The target is a bacterial cyclase.

Target sequence: MARIFLTHKVKDYDEWKEGYDADGERRQAAGLIEGGHFHSSDDRNSFLIVWDTEIGIDETTAMVTGMMADEELAKLMEEAGVLEKPEFWVA

Starting nanobody, numbered sequentially along the chain: QVQLQESGGGLVQPGGSLRLSCAASGRIFRINIMSWFRQAPGKEREFVAVAIRAGDRTFYADSVQGRFTVSRDDAKNTVYLQMNSLKPEDTAVYYCAILQRDPSGNILEYWGQGTQVTVSA

All structures and binding changes here are computed predictions rather than measurements.

## Step 1: N32S+I52T

Binder N32 in CDR1 grazes target W89, and I52 in CDR2 rests against the same tryptophan. Carrying N32S+I52T, the binder is greatly impaired in predicted binding relative to the parent sequence, the best design so far. No reliable pose emerges. Threonine may offer the ring too little nonpolar surface, although either substitution could be responsible.

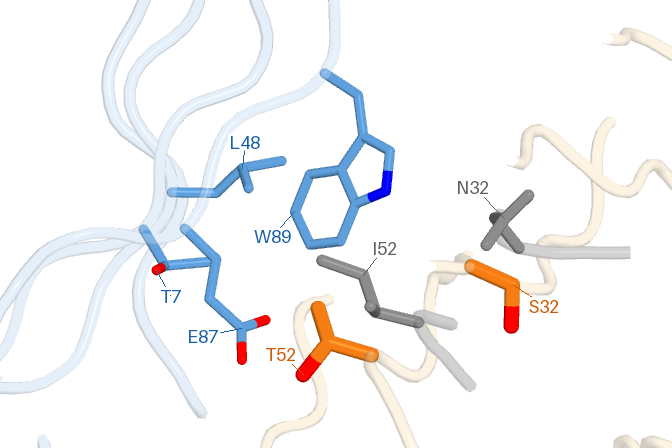
I52T and N32S near target T7, L48, E87 and W89, with old side chains gray, new ones orange and target residues blue. In every panel, a dashed line is a polar contact in that particular model; the text goes by what most predictions agree on, which may be fewer bonds.

## Step 2: N32H+I33V

Beside N32 and its light contact with target W89, binder I33 lies against target F5 and W89. The binder bearing N32H+I33V is predicted to engage the target far less tightly than the parent sequence does. Its placement is uncertain, but valine, one carbon shorter, may fail to span the two rings.

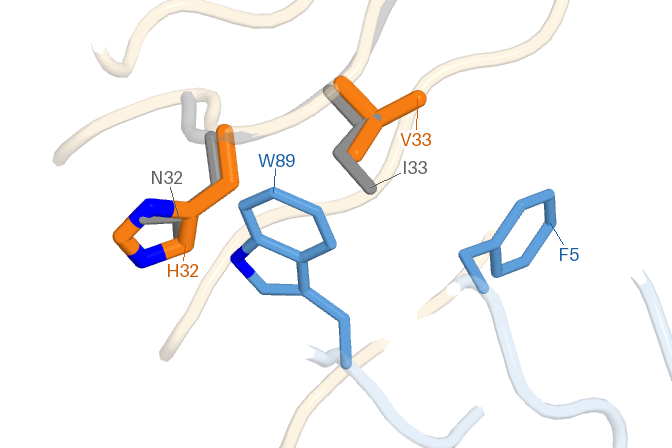
I33V and N32H near target F5 and W89.

## Step 3: I52P+A54L

In CDR2, binder I52 contacts target W89 and A54 just reaches target E87. With I52P+A54L, predicted binding weakens sharply, and the complex cannot be modelled with confidence. Proline could distort the loop backbone, while leucine would bring nonpolar bulk toward a carboxylate.

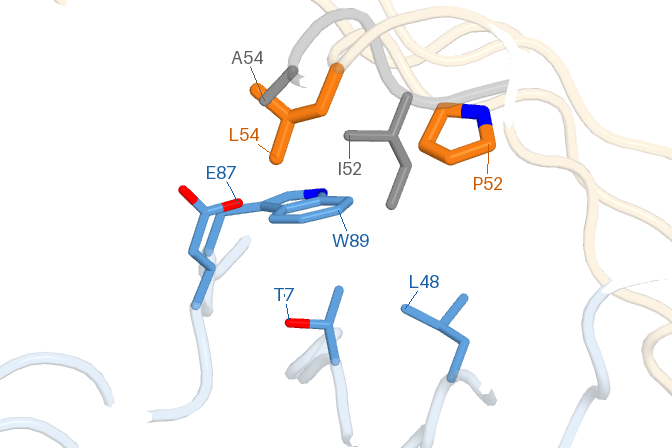
I52P and A54L near target T7, L48, E87 and W89.

## Step 4: I107K+E109S

Binder I107 and E109 in CDR3 skim target V90 and A91, respectively. The binder is changed by I107K+E109S, and what follows is a large predicted impairment, with no dependable pose. Lysine may suit these nonpolar residues poorly, but such marginal starting contacts do not explain the size of the loss.

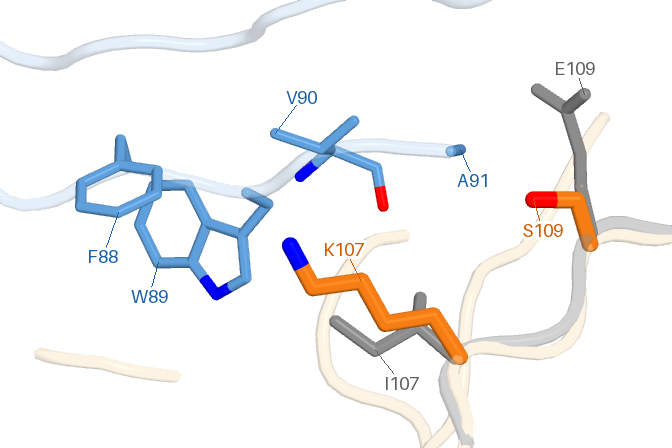
I107K and E109S, laid onto the earlier design's pose, near target F88, W89, V90 and A91.

## Step 5: I33V+F59M

Binder I33 touches target F5 and W89, while F59 in CDR2 nestles among target T7, F38, H39, S40, S46, F47 and L48. Carrying I33V+F59M, the binder is predicted to bind much more weakly than the parent sequence. The pose is unresolved. Flexible methionine may fill this broad site less well than a flat ring, though I33V also appears in the loss at step 2.

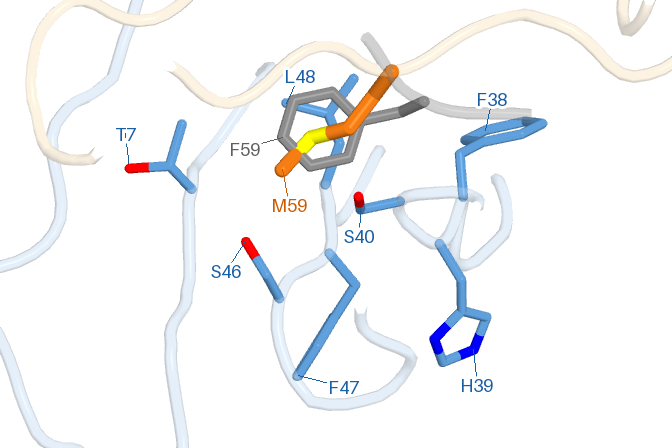
F59M near target T7, F38, H39, S40, S46, F47 and L48.

## Step 6: I52T+F59H

Binder I52 meets target W89, and F59 occupies the site around target F38 and L48. The binder bearing I52T+F59H is expected to hold the target far less tightly than the parent sequence does, and it finds no convincing placement. Histidine preserves a ring, but both substitutions add polarity, which probably raises the cost of shedding water at these contacts.

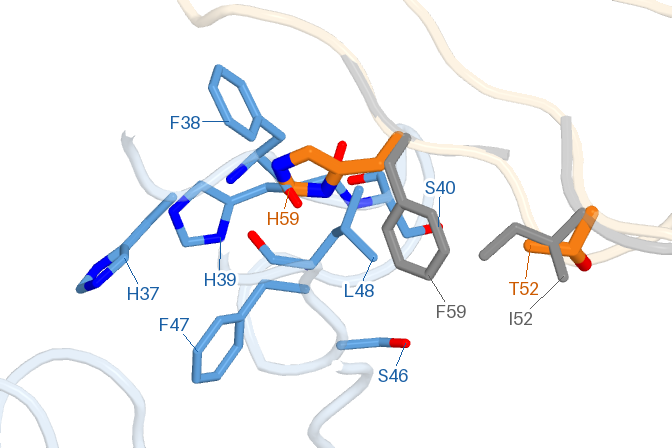
F59H and I52T, laid onto the earlier design's pose, with target H37, F38, H39, S40, S46, F47 and L48.

## Step 7: I52N+F59M

The same binder positions are substituted, I52 against target W89 and F59 beside target F38 and L48. With I52N+F59M, modelled binding falls steeply and the pose is again uncertain. Asparagine's amide is plausibly a poor substitute for hydrocarbon against the tryptophan, but its effect cannot be separated from the loss of the F59 ring.

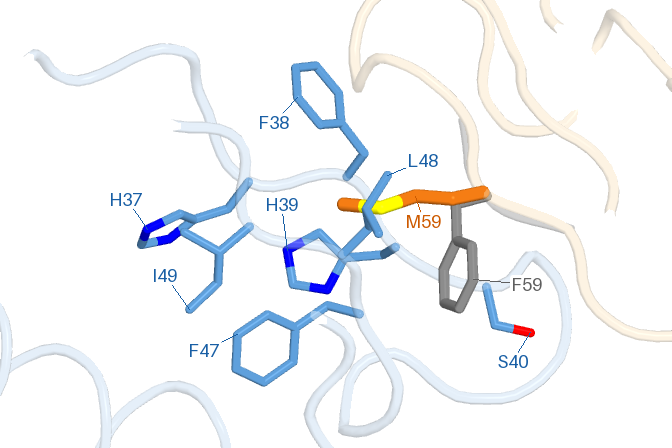
F59M, laid onto the earlier design's pose, near target H37, F38, H39, S40, F47, L48 and I49.

## Step 8: R57P+L99R

Binder R57 in CDR2 contacts target T7 and forms a salt bridge with target E87, while L99 in CDR3 lies against target F5 and A91. After R57P+L99R, the prediction is a severe impairment, without a trustworthy pose. Proline cannot form the salt bridge, and arginine would introduce charge at a nonpolar contact. Either could account for the result.

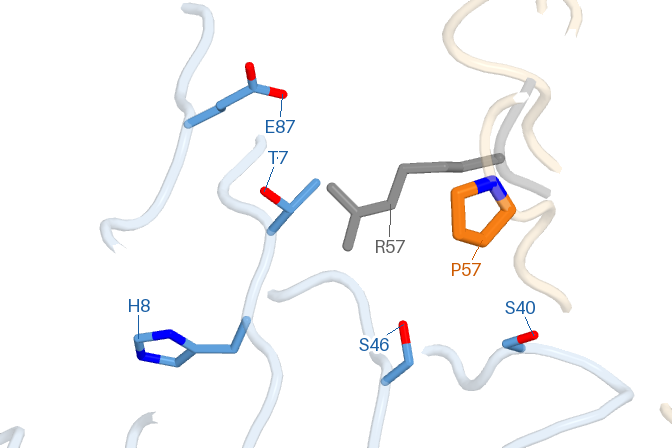
R57P, laid onto the earlier design's pose, near target T7, H8, S40, S46 and E87.

## Step 9: N32L+L99M

Binder N32 brushes target W89, and L99 contacts target F5 and A91. Carrying N32L+L99M, the binder is impaired in predicted binding relative to the parent sequence. L32 still only brushes the tryptophan, while M99 adds target W89 and V90 to its contacts, and binder E109 gains a salt bridge with target R3. These added contacts leave the decline unexplained.

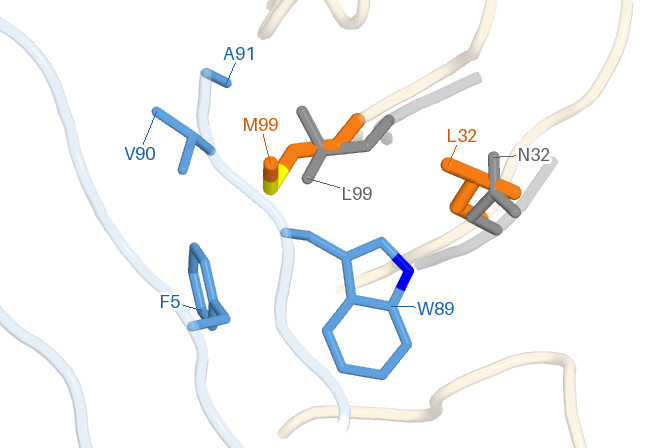
L99M and N32L near target F5, W89, V90 and A91.

## Step 10: I52F+L99D

Binder I52 rests on target W89, and L99 on target F5 and A91. The binder bearing I52F+L99D is predicted to engage the target much less tightly than the parent sequence does. No pose is well supported. Phenylalanine may be too bulky beside the tryptophan, and aspartate is likely costly to bury against nonpolar residues.

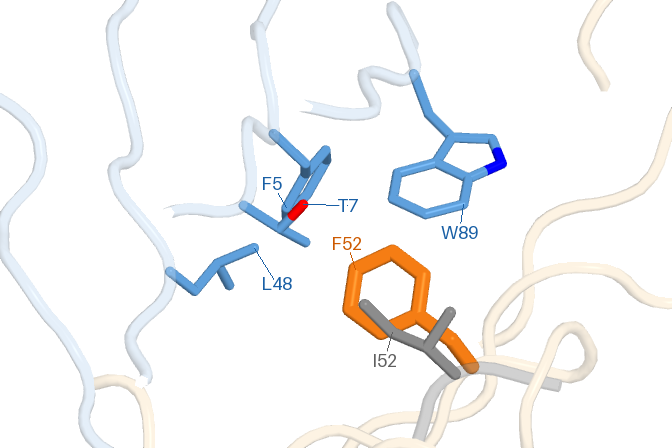
I52F near target F5, T7, L48 and W89.

## Step 11: F29Y+A54S

Binder F29 in CDR1 has no persistent contact with the target, and A54 just reaches target E87. With F29Y+A54S, predicted binding improves greatly, and this variant becomes the parent sequence. Y29 remains out of contact, whereas S54 forms a hydrogen bond with E87. A small hydroxyl donor suits a carboxylate and may explain the gain, although an indirect contribution from Y29 cannot be excluded.

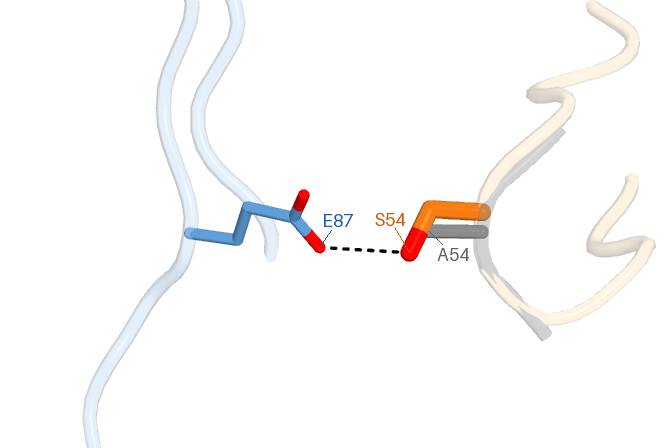
A54S near target E87.

## Step 12: S54R+L99F

Binder S54 donates its hydrogen bond to target E87, and L99 touches target F5 and A91. The binder is changed by S54R+L99F, and a large predicted impairment follows. R54 forms a salt bridge with E87, and F99 contacts target W89 and A91 but not F5. Elsewhere, binder N32 loses target W89, binder I33 loses target F5, and binder R57 loses a hydrogen bond to target T7. The larger side chains may displace their neighbors, outweighing the new charge pair.

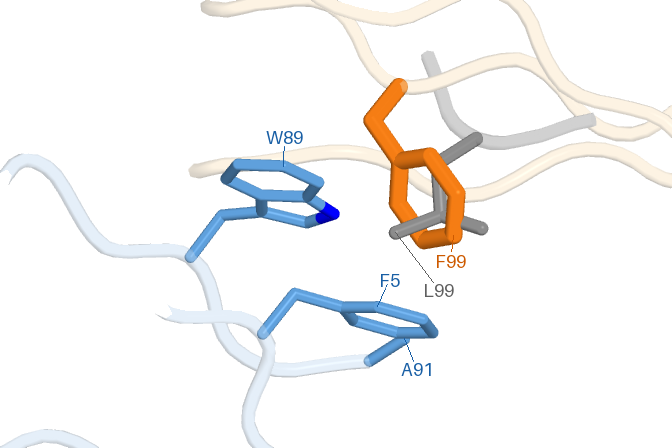
L99F near target F5, W89 and A91.

## Step 13: R53W+L99V

Binder R53 in CDR2 makes no lasting target contact, while L99 lies against target F5 and A91. Carrying R53W+L99V, the binder is improved in predicted binding and replaces the parent sequence. W53 stays off the target, and V99 retains only A91. Binder framework residue F47 gains target R3 and V50, and binder V50 gains target F5. Meanwhile, the hydrogen bond from binder S54 to target E87 disappears, as do the contacts of binder R57 with target T7. The smaller valine may let the surfaces settle differently, but neither substitution is tested alone.

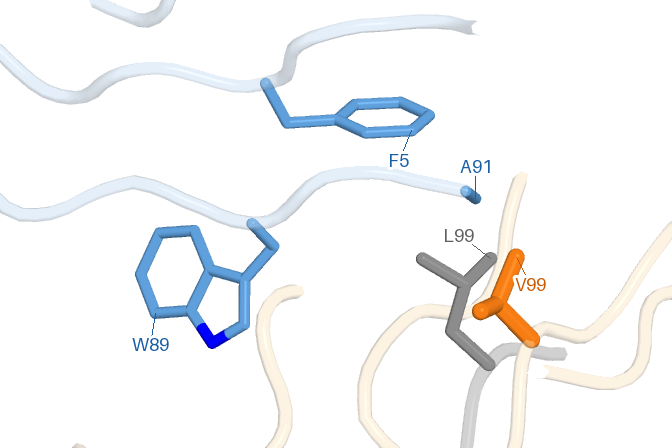
L99V near target F5, W89 and A91.

## Step 14: T58Y+E109Y

Binder T58 in CDR2 lightly touches target H39, S40 and S41, and E109 now has no consistent target contact. The binder bearing T58Y+E109Y is predicted to engage the target far less tightly than the parent sequence does. Y58 only skims H39 and S40, Y109 makes no stable contact, and binder N32 loses its hold on target W89. These modest changes do not readily explain so large a decline.

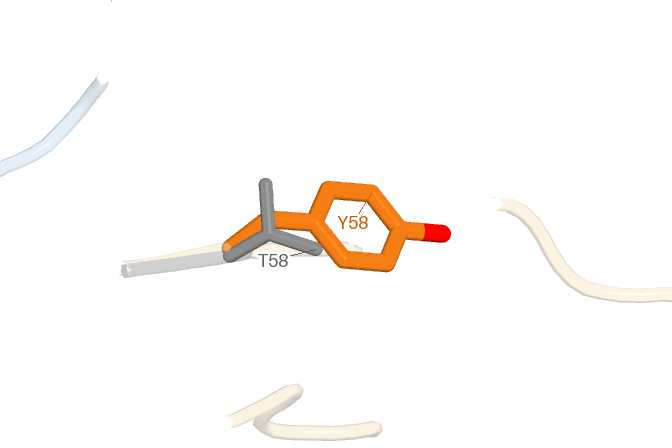
T58Y, with no target residue close enough to be drawn.

## Step 15: N32D+S54M

In the current parent sequence, binder N32 rests against target W89 and S54 grazes it. With N32D+S54M, predicted binding weakens sharply. D32 keeps the tryptophan contact, but M54 no longer touches the target consistently. Binder V50 loses target F5, while binder E109 pairs with target R3. A negative charge against the ring may be unfavorable, and methionine lacks the hydroxyl that could reach target E87.

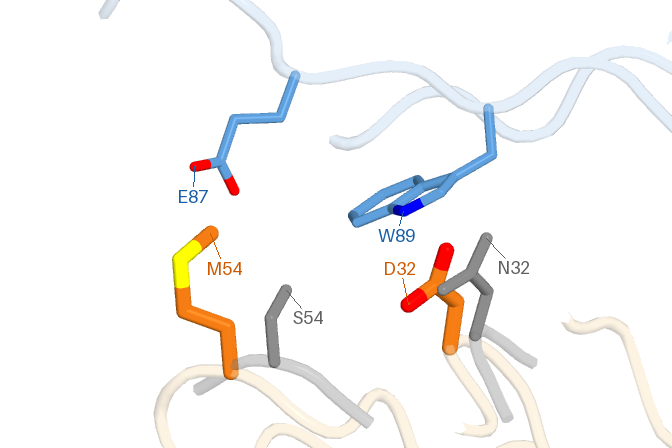
N32D and S54M near target E87 and W89.

## Step 16: I52M+I107L

Binder I52 now contacts target L48 and W89, and I107 contacts target A91. The substitutions I52M+I107L bring a large predicted impairment. M52 keeps only W89, while L107 spreads across target W89, V90 and A91. Binder V50 again loses target F5, and the salt bridge between binder E109 and target R3 recurs. The contacts give no clear cause, though both positions may prefer the rigidity of a side chain that branches near the backbone.

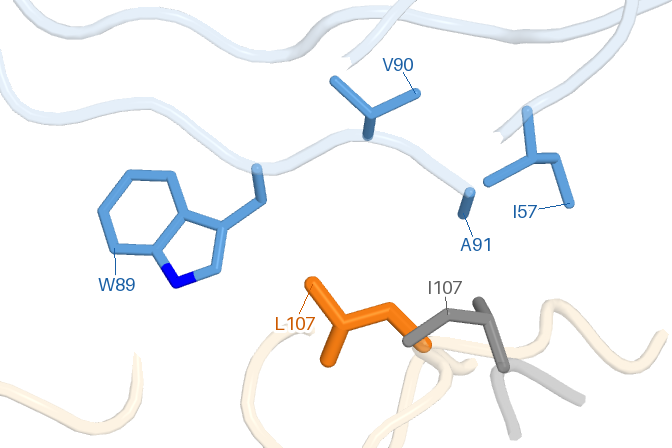
I107L near target I57, W89, V90 and A91.

## Step 17: I52V+Q100M

Binder I52 lies against target L48 and W89, while Q100 in CDR3 has no regular target contact. Carrying I52V+Q100M, the binder is improved in predicted binding and becomes the parent sequence. V52 keeps only W89, and M100 remains out of contact. Binder S54 regains its hydrogen bond to target E87 and settles against W89, and binder R57 returns to target T7, although binder V50 loses target F5. Valine stays nonpolar and branched while taking less room, which may let CDR2 sit closer. Q100M could also contribute.

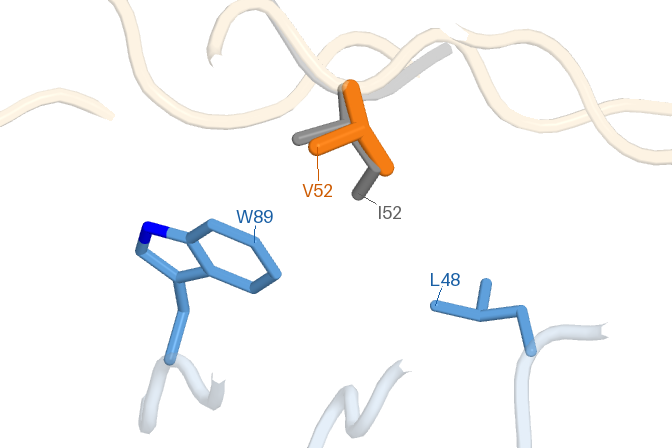
I52V near target L48 and W89.

## Step 18: S35W+R57L

Binder S35 in CDR1 grazes target F5, and R57 contacts target T7 and forms a salt bridge with target E87. The binder bearing S35W+R57L is predicted to engage the target far less tightly than the parent sequence does. W35 lies against F5, but L57 only brushes T7 and cannot pair with E87. Binder Q65 exchanges a hydrogen bond to the backbone of target S40 for contact with target S41. The lost salt bridge is a likely cause, possibly compounded by the tryptophan's bulk.

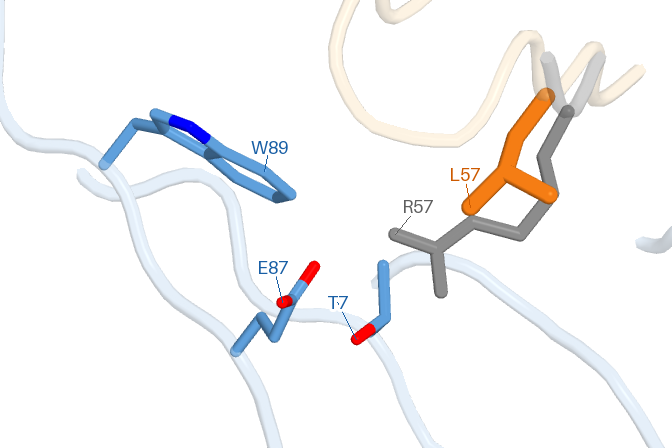
R57L near target T7, E87 and W89.

## The best design and the target's preferences

The best design comes from step 17 and carries F29Y+I52V+R53W+A54S+L99V+Q100M. Its interface is modelled with confidence, and its predicted binding is far better than that of the starting nanobody.

Final sequence: QVQLQESGGGLVQPGGSLRLSCAASGRIYRINIMSWFRQAPGKEREFVAVAVWSGDRTFYADSVQGRFTVSRDDAKNTVYLQMNSLKPEDTAVYYCAIVMRDPSGNILEYWGQGTQVTVSA

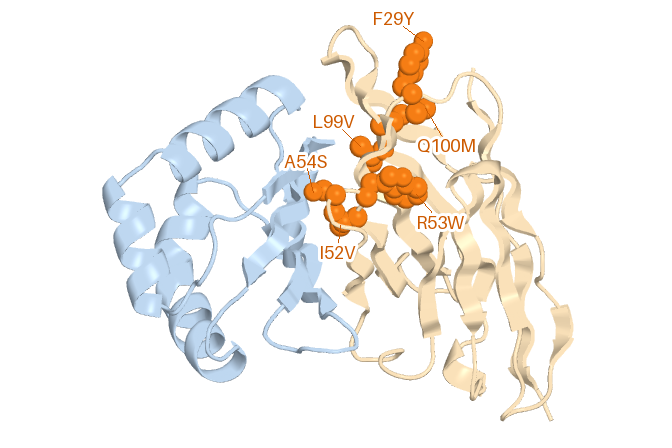
The final complex, with the target pale blue, the binder pale orange and side chains that differ from the start as orange spheres.

The predictions favor compact, branched, nonpolar side chains against the target's strand residues F5, W89 and A91. Binder I33 spans F5 and W89, V52 meets W89 alongside neutral N32, and V99 and I107 cover A91. At target E87, they favor a small hydrogen-bond donor at binder position 54 and a positive charge at 57.

The site around target F38 and L48 appears to need phenylalanine at binder position 59, supported by binder F47, V50 and A61. Along its edge, binder Y60 forms a backbone hydrogen bond with target H39, binder Q65 bonds to the backbone of target S40, and binder D62 pairs with target R44. These supporting positions are not varied, and all substitutions come in pairs, so individual preferences remain inferences.

The predictions disfavor polar, bulky or proline residues at binder position 52, charged or larger residues at 99, long side chains at 54, and replacement of I33, R57 or F59. Additional contacts alone are a poor guide, since several variants gain a salt bridge yet are predicted to bind less well.